The target is segregation and condensation protein B from Lactobacillaceae.

Target sequence: MYQAEIMALLFVAGDQGIAENDLANLLSIDKSAIRQNLEQLEIKLSHDKASGLKLVRFKDTFKLVTKSEYAEVLTRYFKSGLGTKLSQAALEVLSIVAYKQPITRIEVDDIRGVQSSGSVNTLVARKLIKEHGKKDVPGHPNLYVVTDYFYDYFGIKDIDELPKIEEFSTPEGNIDLFNDPNSNNDQDQAAE

Starting minibinder: ELTVREQFLLALGQTALLIEIISSGSGSDGERRRRRREARRIQREVISYLNDLYEEIIRERFRF

This is the structural model for those sequences.
């Protein structure tokens, strides 16, 4: 009797899903009732040929996922760039925020040399960055950081687990990224 | 054996570094201009690679 509410909750929760106990608490029903409703929902979605979704369980967490028989159309969607593709500008902004956070949009604009508001909005909508406090300067502009969703999505715990810049190599591998072209790397002694 | 996610994070850092190189260059001589031009070329390649990795990660998380 709670299958529609479970579907609504799992749709909103997205790929994070919701634990069985949290579903029971949200719906104010006991463990046997939530388990029975989840079993019934799983069977219903599995047999409903009009449903593109199925219910899956990972440990104690449940979520809605697409059925494997629709993999081809979903692949076309992802390759089309509709709704999932990030522009070059958005990826530039994401890289800057990830490695220079907390940072304001104006600071991102200064580093990029162009306006970044559209890319910032896209990254916020994709839950990859968020506002986190305000900078203590006139105007009190918002500071941006990457989200816990970003860290969880990429399998790291926090900012300390981001790869260090000095260990990067390019796909071509022929540029020395560890030497800052503007650093005082050539500290020529003036000793005379 | 880097996972797709690890490769994405490394490419993200490469992108950040390349943008910093491009944005911070004072055009004093030909060597600096050459490094900036090469950094921009590589940055475009890394960004294309980064986008391919992002799309692969999205496919893994949402469909299966």
């Amino acid at each position: 009797m709670y299958q529609a509410e479970i579907m609504a909750l799992l749709f909103v929760a997205g790929d994070q899903g919701i634990a069985e106990n949290d579903l029971a608490n949200l719906l104010s029903i006991d463990k046997s009732a939530i388990r029975q409703n989840l079993e019934q929902l799983e069977i219903k979605l599995s047999h409903d040929k009009a449903s593109g979704l199925k219910l899956v369980r990972f440990k104690d967490t449940f979520k809605l996922v697409t059925k494997s028989e629709y993999a081809e159309v979903l692949t076309r969607y992802f390759k089309s760039g509709l709704g999932t593709k990030l522009s070059q500008a958005a990826l530039e902004v994401l890289s800057i925020v990830a490695y220079k956070q907390p940072i304001t949009r104006i600071e991102v604009d200064d580093i990029r040399g162009v306006q970044s508001s559209g890319s910032v909005n896209t990254l916020v909508a994709r839950k990859l960055i968020k506002e986190h406090g305000k900078k203590d300067v006139p105007g009190h502009p918002n500071l941006y950081v990457v989200t816990d969703y970003f860290y969880d999505y990429f399998g790291i715990k926090d900012i300390d687990e981001l790869p260090k810049i000095e260990e990067f190599s390019t796909p071509e591998g022929n540029i020395d990224l560890f030497n800052d072209p503007n650093s005082n790397n050539d500290q020529d002694q003036a000793a005379e | 054996e880097l996972t797709v996610r690890e490769q994405f994070l490394l490419a993200l850092g490469q992108t950040a570094l390349l943008i910093e190189i491009i944005s911070s260059g004072s055009g004093s001589d030909g060597e600096r201009r050459r490094r900036r031009r090469e950094a921009r070329r590589i940055q475009r390649e890394v960004i294309s690679y980064l986008n391919d990795l992002y799309e692969e990660i999205i496919r893994e998380r949402f469909r299966f």

All structures and binding outcomes here come from computed predictions, not measurements.

## Position 45

Problem: The starting design, the first incumbent, has no reliable pose. Is it a worse binder after Glu45 to Asn in helix 2?

Solution: No, predicted binding is about the same. Neither version docks convincingly, so the incumbent stays.

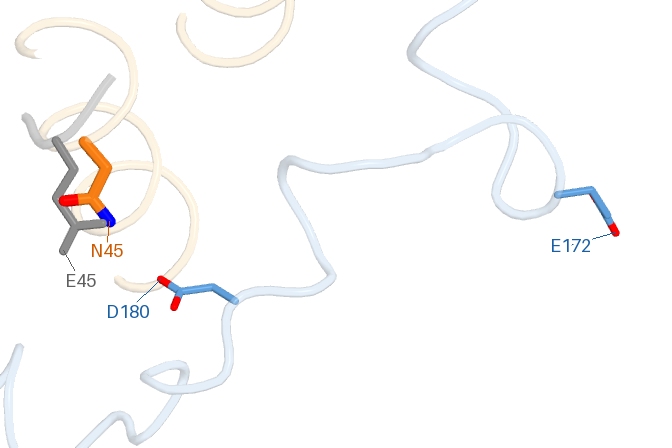
Glu45 to Asn, old side chain gray and new orange, with the target's Glu172 and Asp180 in blue. Each close-up shows one of several predicted models, with close polar atoms joined by dashes; the text follows the consensus of the predictions, so the two can differ.

## Position 25

Problem: Does Gly25 to Pro, at a helix 1 position without reliable contacts, weaken or strengthen binding?

Solution: Neither; the prediction is steady. Proline finds no lasting partner and is dropped.

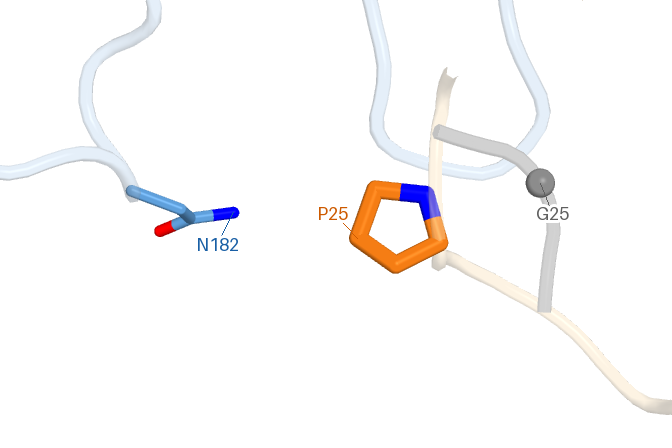
Gly25 to Pro, with the target's Asn182.

## Positions 8, 25, 58, 64

Problem: With the incumbent still unplaced, do Phe8 to Ile, Gly25 to Asn, Ile58 to Leu and Phe64 to Tyr gain or lose affinity?

Solution: They lose predicted affinity and are discarded. No dependable contacts explain why.

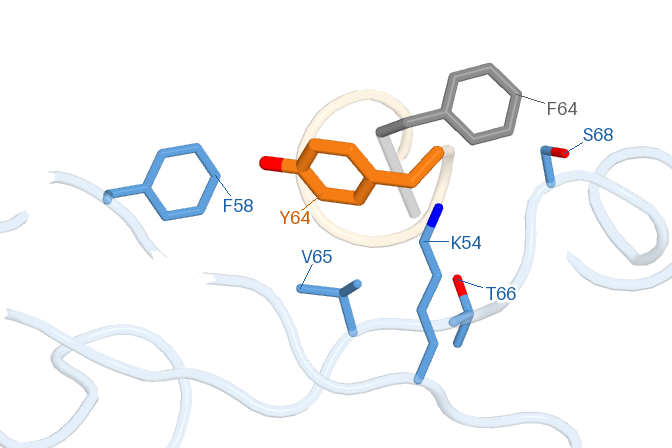
Phe64 to Tyr, old binder overlaid on the new pose, near the target's Val65, Thr66 and Ser68.

## Positions 10, 14, 19, 24

Problem: Helix 1, still without defined contacts, takes Leu10 to Glu, Gln14 to Glu, Ile19 to Met and Ser24 to Arg. Is this at least as good as the incumbent?

Solution: Yes, it matches it in the prediction. The pose stays uncertain, and nothing carries forward.

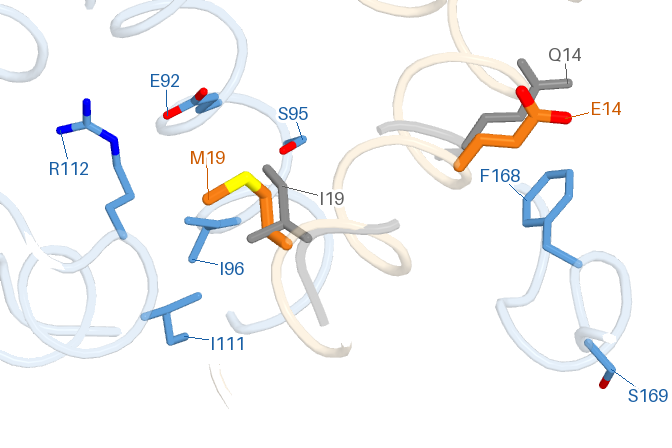
Ile19 to Met and Gln14 to Glu, near the target's Glu92, Ile96 and Phe168.

## Position 51

Problem: Asn51 in helix 2 has no established partner. Is binding worse after Asn51 to Glu?

Solution: No, predicted binding is far better, making this the incumbent. Glu51 hydrogen-bonds to the target's Gln88 and rests against its Leu91. The longer side chain probably anchors the helix, with its carboxylate accepting the bond.

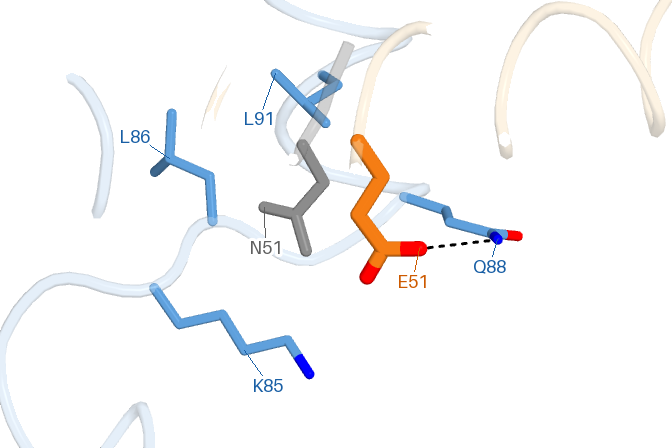
Asn51 to Glu, with the target's Lys85, Leu86, Gln88 and Leu91.

## Position 42

Problem: Ile42 in helix 2 makes no lasting contact. Does Ile42 to Leu weaken or strengthen binding?

Solution: It strengthens predicted binding and is kept. The pose shifts: Leu42 meets the target's Leu177, while binder Tyr54 leaves the target's Tyr153. The new nonpolar contact may help, as may leucine's greater preference for helices.

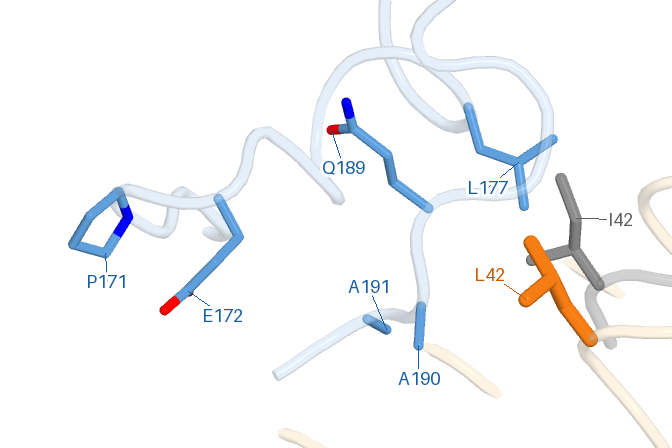
Ile42 to Leu, near the target's Pro171, Glu172 and Leu177.

## Positions 54, 62, 64

Problem: Do Tyr54 to Phe, Phe62 to His and Phe64 to Ile gain or lose affinity? The old residues touch the target's Leu86, Phe78, and Ser68 and Ala71, respectively.

Solution: They gain predicted affinity and carry forward. Phe54 adds the target's Lys85, Leu91, Tyr153 and Phe154, while His62 only grazes its Tyr77 and Ile64 lacks a steady partner. Shedding the hydroxyl plausibly suits this largely hydrophobic patch, though no variant isolates that change.

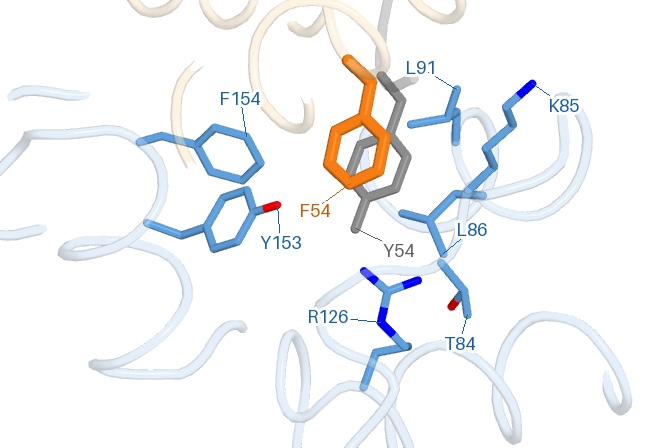
Tyr54 to Phe, among the target's Leu86, Leu91, Tyr153 and Phe154.

## Positions 5, 38, 61, 62

Problem: Do Arg5 to Gln, Glu38 to Arg, Arg61 to Ile and His62 to Phe at least equal the incumbent? Arg5 hydrogen-bonds to the target's Tyr153 backbone and touches its Phe154. Arg61 leans on that tyrosine, His62 grazes the target's Tyr77, and Glu38 is free.

Solution: No, the prediction falls far short, and they are dropped. Gln5 loses the hydrogen bond, a possible cause. Ile61 keeps its packing but lacks charge. New contacts, including Phe62 with the target's Phe78, do not compensate.

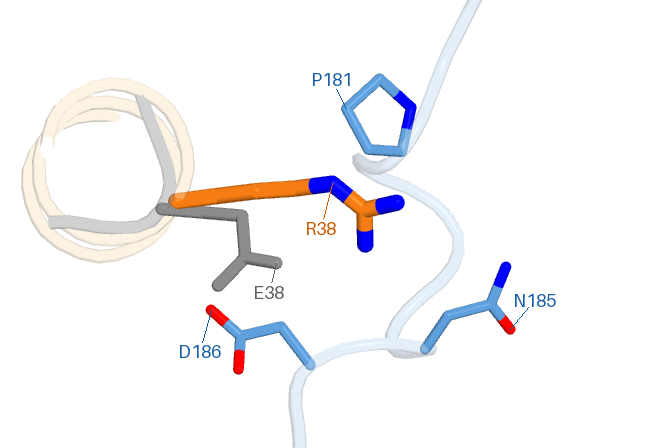
Glu38 to Arg, old binder overlaid on the new pose, near the target's Pro181 and Asp186.

## Positions 14, 16, 20, 58

Problem: Is binding worse after Gln14 to Tyr, Ala16 to Phe, Glu20 to Gln and Ile58 to Thr? In order, the old residues touch the target's Phe168, Ser95 and Tyr99, Lys100 (a salt bridge), and Thr84.

Solution: No, predicted binding is better, giving a new incumbent with a shifted pose. On the target, Tyr14 keeps Phe168, Phe16 adds Ile96, Lys100 and Ile165, and Thr58 touches Phe78 and hydrogen-bonds to Tyr153. Binder Arg61 gains a salt bridge to the target's Asp15. Together these presumably outweigh the lost bridge at position 20.

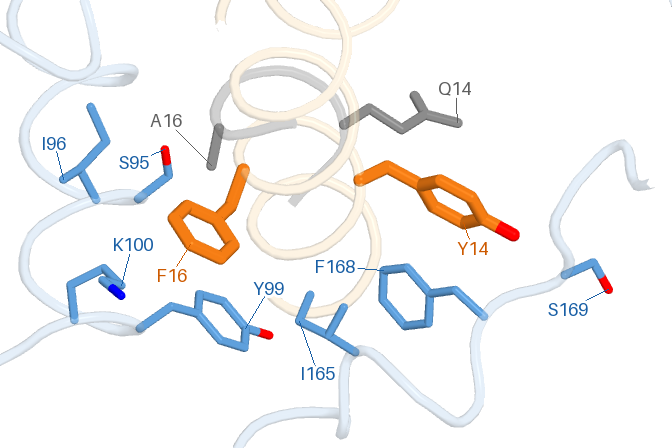
Ala16 to Phe and Gln14 to Tyr, near the target's Ile96, Tyr99, Ile165 and Phe168.

## Positions 5, 19, 40, 59

Problem: Do Arg5 to Leu, Ile19 to Val, Arg40 to Tyr and Arg59 to Leu weaken or strengthen binding? On the target, Arg5 holds the Tyr153 backbone and Phe154, Ile19 touches Glu92 and Ile96, and Arg59 touches Phe78; Arg40 is free.

Solution: They greatly weaken predicted binding and are discarded. The substituted positions keep their packing partners, but Leu5 cannot make the hydrogen bond, and binder Phe8 leaves the target's Leu91. Either loss could contribute.

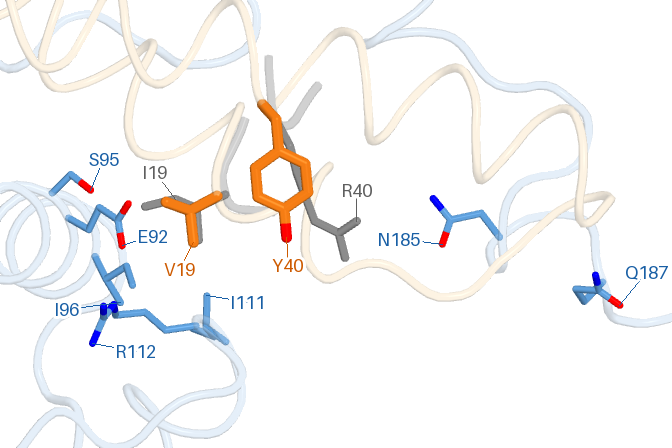
Ile19 to Val and Arg40 to Tyr, near the target's Glu92, Ile96 and Asn185.

## Positions 5, 47, 62

Problem: Do Arg5 to Gln, Ile47 to Leu and His62 to Phe gain or lose affinity? Arg5 bonds to the target's Tyr153 backbone, Ile47 touches its Gln88, Leu91 and Glu92, and His62 now bonds to its Thr66.

Solution: Neither; predicted affinity is essentially unchanged, and the incumbent stays. The pose shifts and Phe62 loses the target's Thr66, but Gln5 keeps the backbone bond this time. That bond may matter more than arginine's charge.

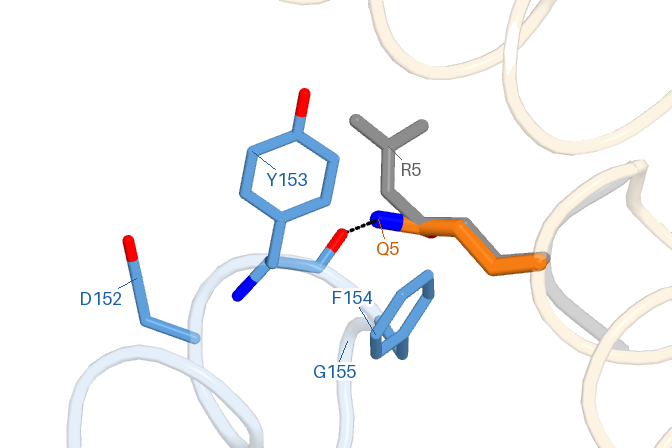
Arg5 to Gln, old binder overlaid on the new pose, with the target's Tyr153 and Phe154.

## Position 49

Problem: Tyr49 in helix 2 has no steady partner. Does Tyr49 to Arg at least equal the incumbent?

Solution: Yes, it matches it in the prediction, without replacing it. Arg49 also stays clear of the target, which likely explains the tolerance.

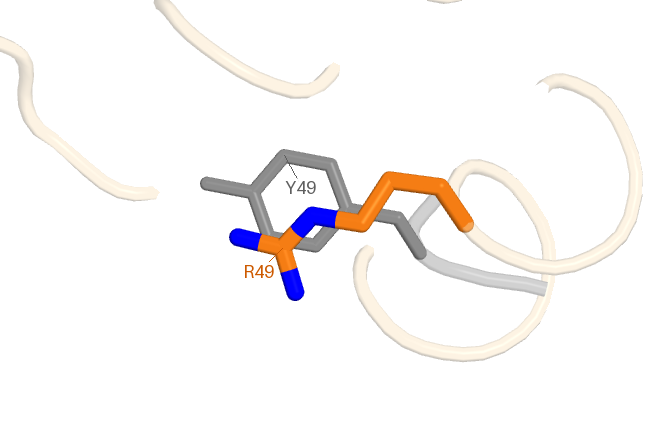
Tyr49 to Arg, with no target residue close enough to draw.

## Position 47

Problem: Ile47 lies against the target's Gln88, Leu91 and Glu92. Is binding worse after Ile47 to Leu alone?

Solution: No, predicted binding is about the same, and isoleucine stays. Leucine misses the target's Leu91 but keeps the other partners, suggesting either shape serves.

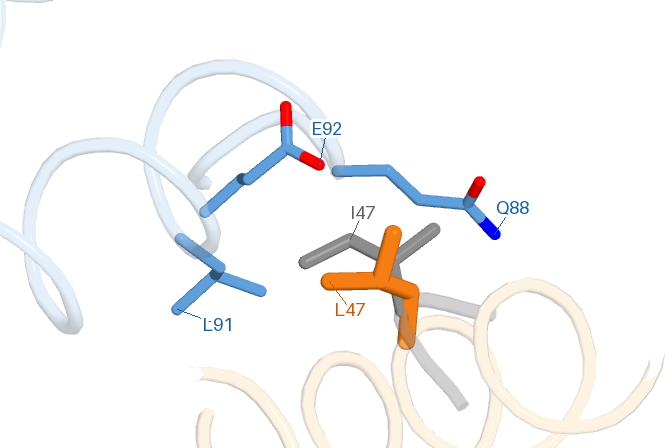
Ile47 to Leu, with the target's Gln88, Leu91 and Glu92.

## Positions 9, 13, 47, 55

Problem: Do Leu9 to Asn, Gly13 to Thr, Ile47 to Leu and Glu55 to Asp weaken or strengthen binding? On the target, Leu9 contacts Phe154, Ile156 and Pro163, Gly13 skims Tyr99, Ile165 and Phe168, and Glu55 pairs with Lys85. Ile47's partners are as before.

Solution: They greatly weaken predicted binding and are dropped. Asn9 touches only the target's Leu162, Thr13 hydrogen-bonds to its Tyr99, and Asp55 keeps the salt bridge but loses packing. Since Leu47 alone is neutral, likely causes are polar Asn9 in a greasy patch or crowding by Thr13.

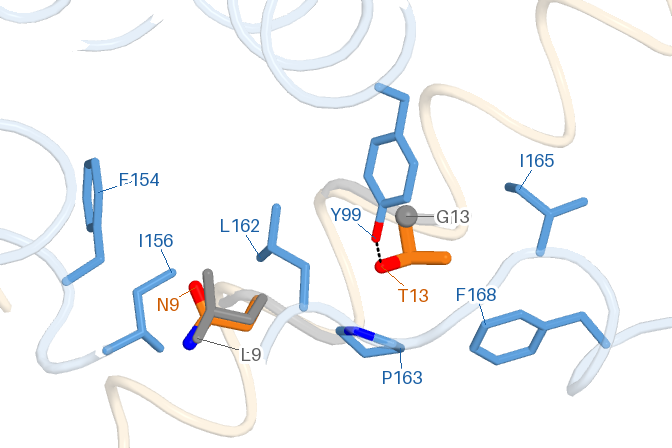
Leu9 to Asn and Gly13 to Thr, near the target's Tyr99, Phe154, Leu162 and Pro163.

## Positions 10, 14, 48, 57

Problem: Do Leu10 to Val, Tyr14 to Ser, Ser48 to Thr and Ile57 to Met gain or lose affinity? On the target, Leu10 touches Pro163 and Phe168, Tyr14 touches Phe168, Ser48 brushes Gln88, and Ile57 meets Tyr153 and Phe154.

Solution: They lose much predicted affinity and are discarded. The binder docks differently, with no new residue holding contact. Shrinking positions 10 and 14 may release the target's Phe168.

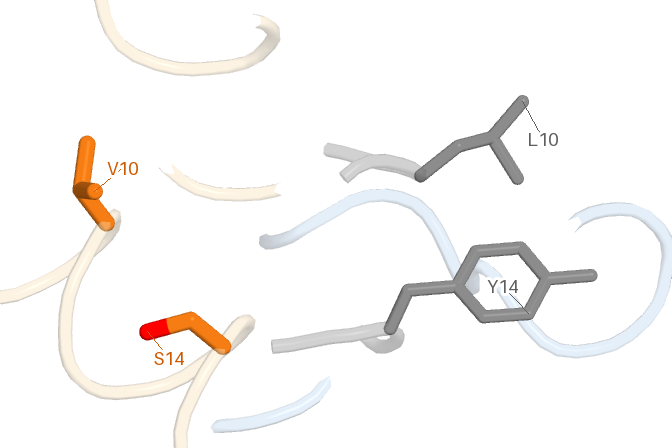
Leu10 to Val and Tyr14 to Ser, old binder overlaid on the new pose, with no target residue near enough to draw.

## What the target wants

The best design comes from the step at positions 14, 16, 20 and 58, and is predicted to bind far better than the start, in a confident pose.

Final sequence: ELTVREQFLLALGYTFLLIQIISSGSGSDGERRRRRREARRLQREVISYLEDLFEEITRERHRI

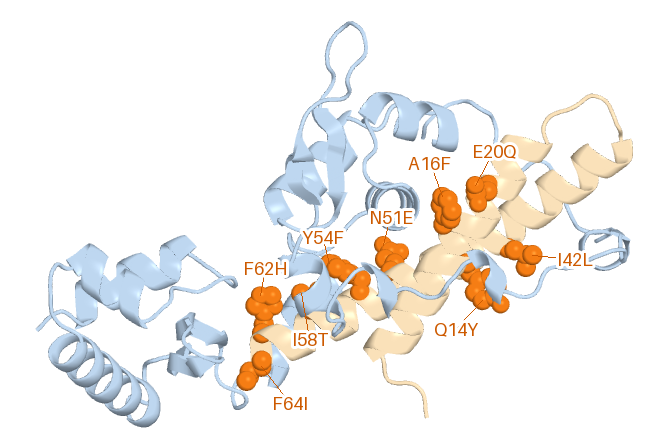
The final complex, target pale blue and binder pale orange, with side chains changed from the start as orange spheres.

The predictions favor a hydrophobic face on binder helix 1: Phe8, Leu9 and Leu12 around the target's Leu91, Phe150 and Phe154, Leu10 and Tyr14 on its Phe168, and Phe16 over its Ile96 and Tyr99. In helix 2, they favor Phe54 and Ile57 against the target's Tyr153 and Phe154, with Ile or Leu at 47.

Polar partners complete the interface. Binder Glu51, the clearest single gain, reaches the target's Gln88 and Lys85, and Glu55 shares that lysine. Thr58 and a hydrogen-bond donor at 5 engage the target's Tyr153, while Arg61 pairs with its Asp15 and Asp152.

The predictions discourage a nonpolar residue at 5 or 61, a polar one at 9, added bulk at 13 and smaller ones at 10 and 14, though each warning rests on substitutions made in groups.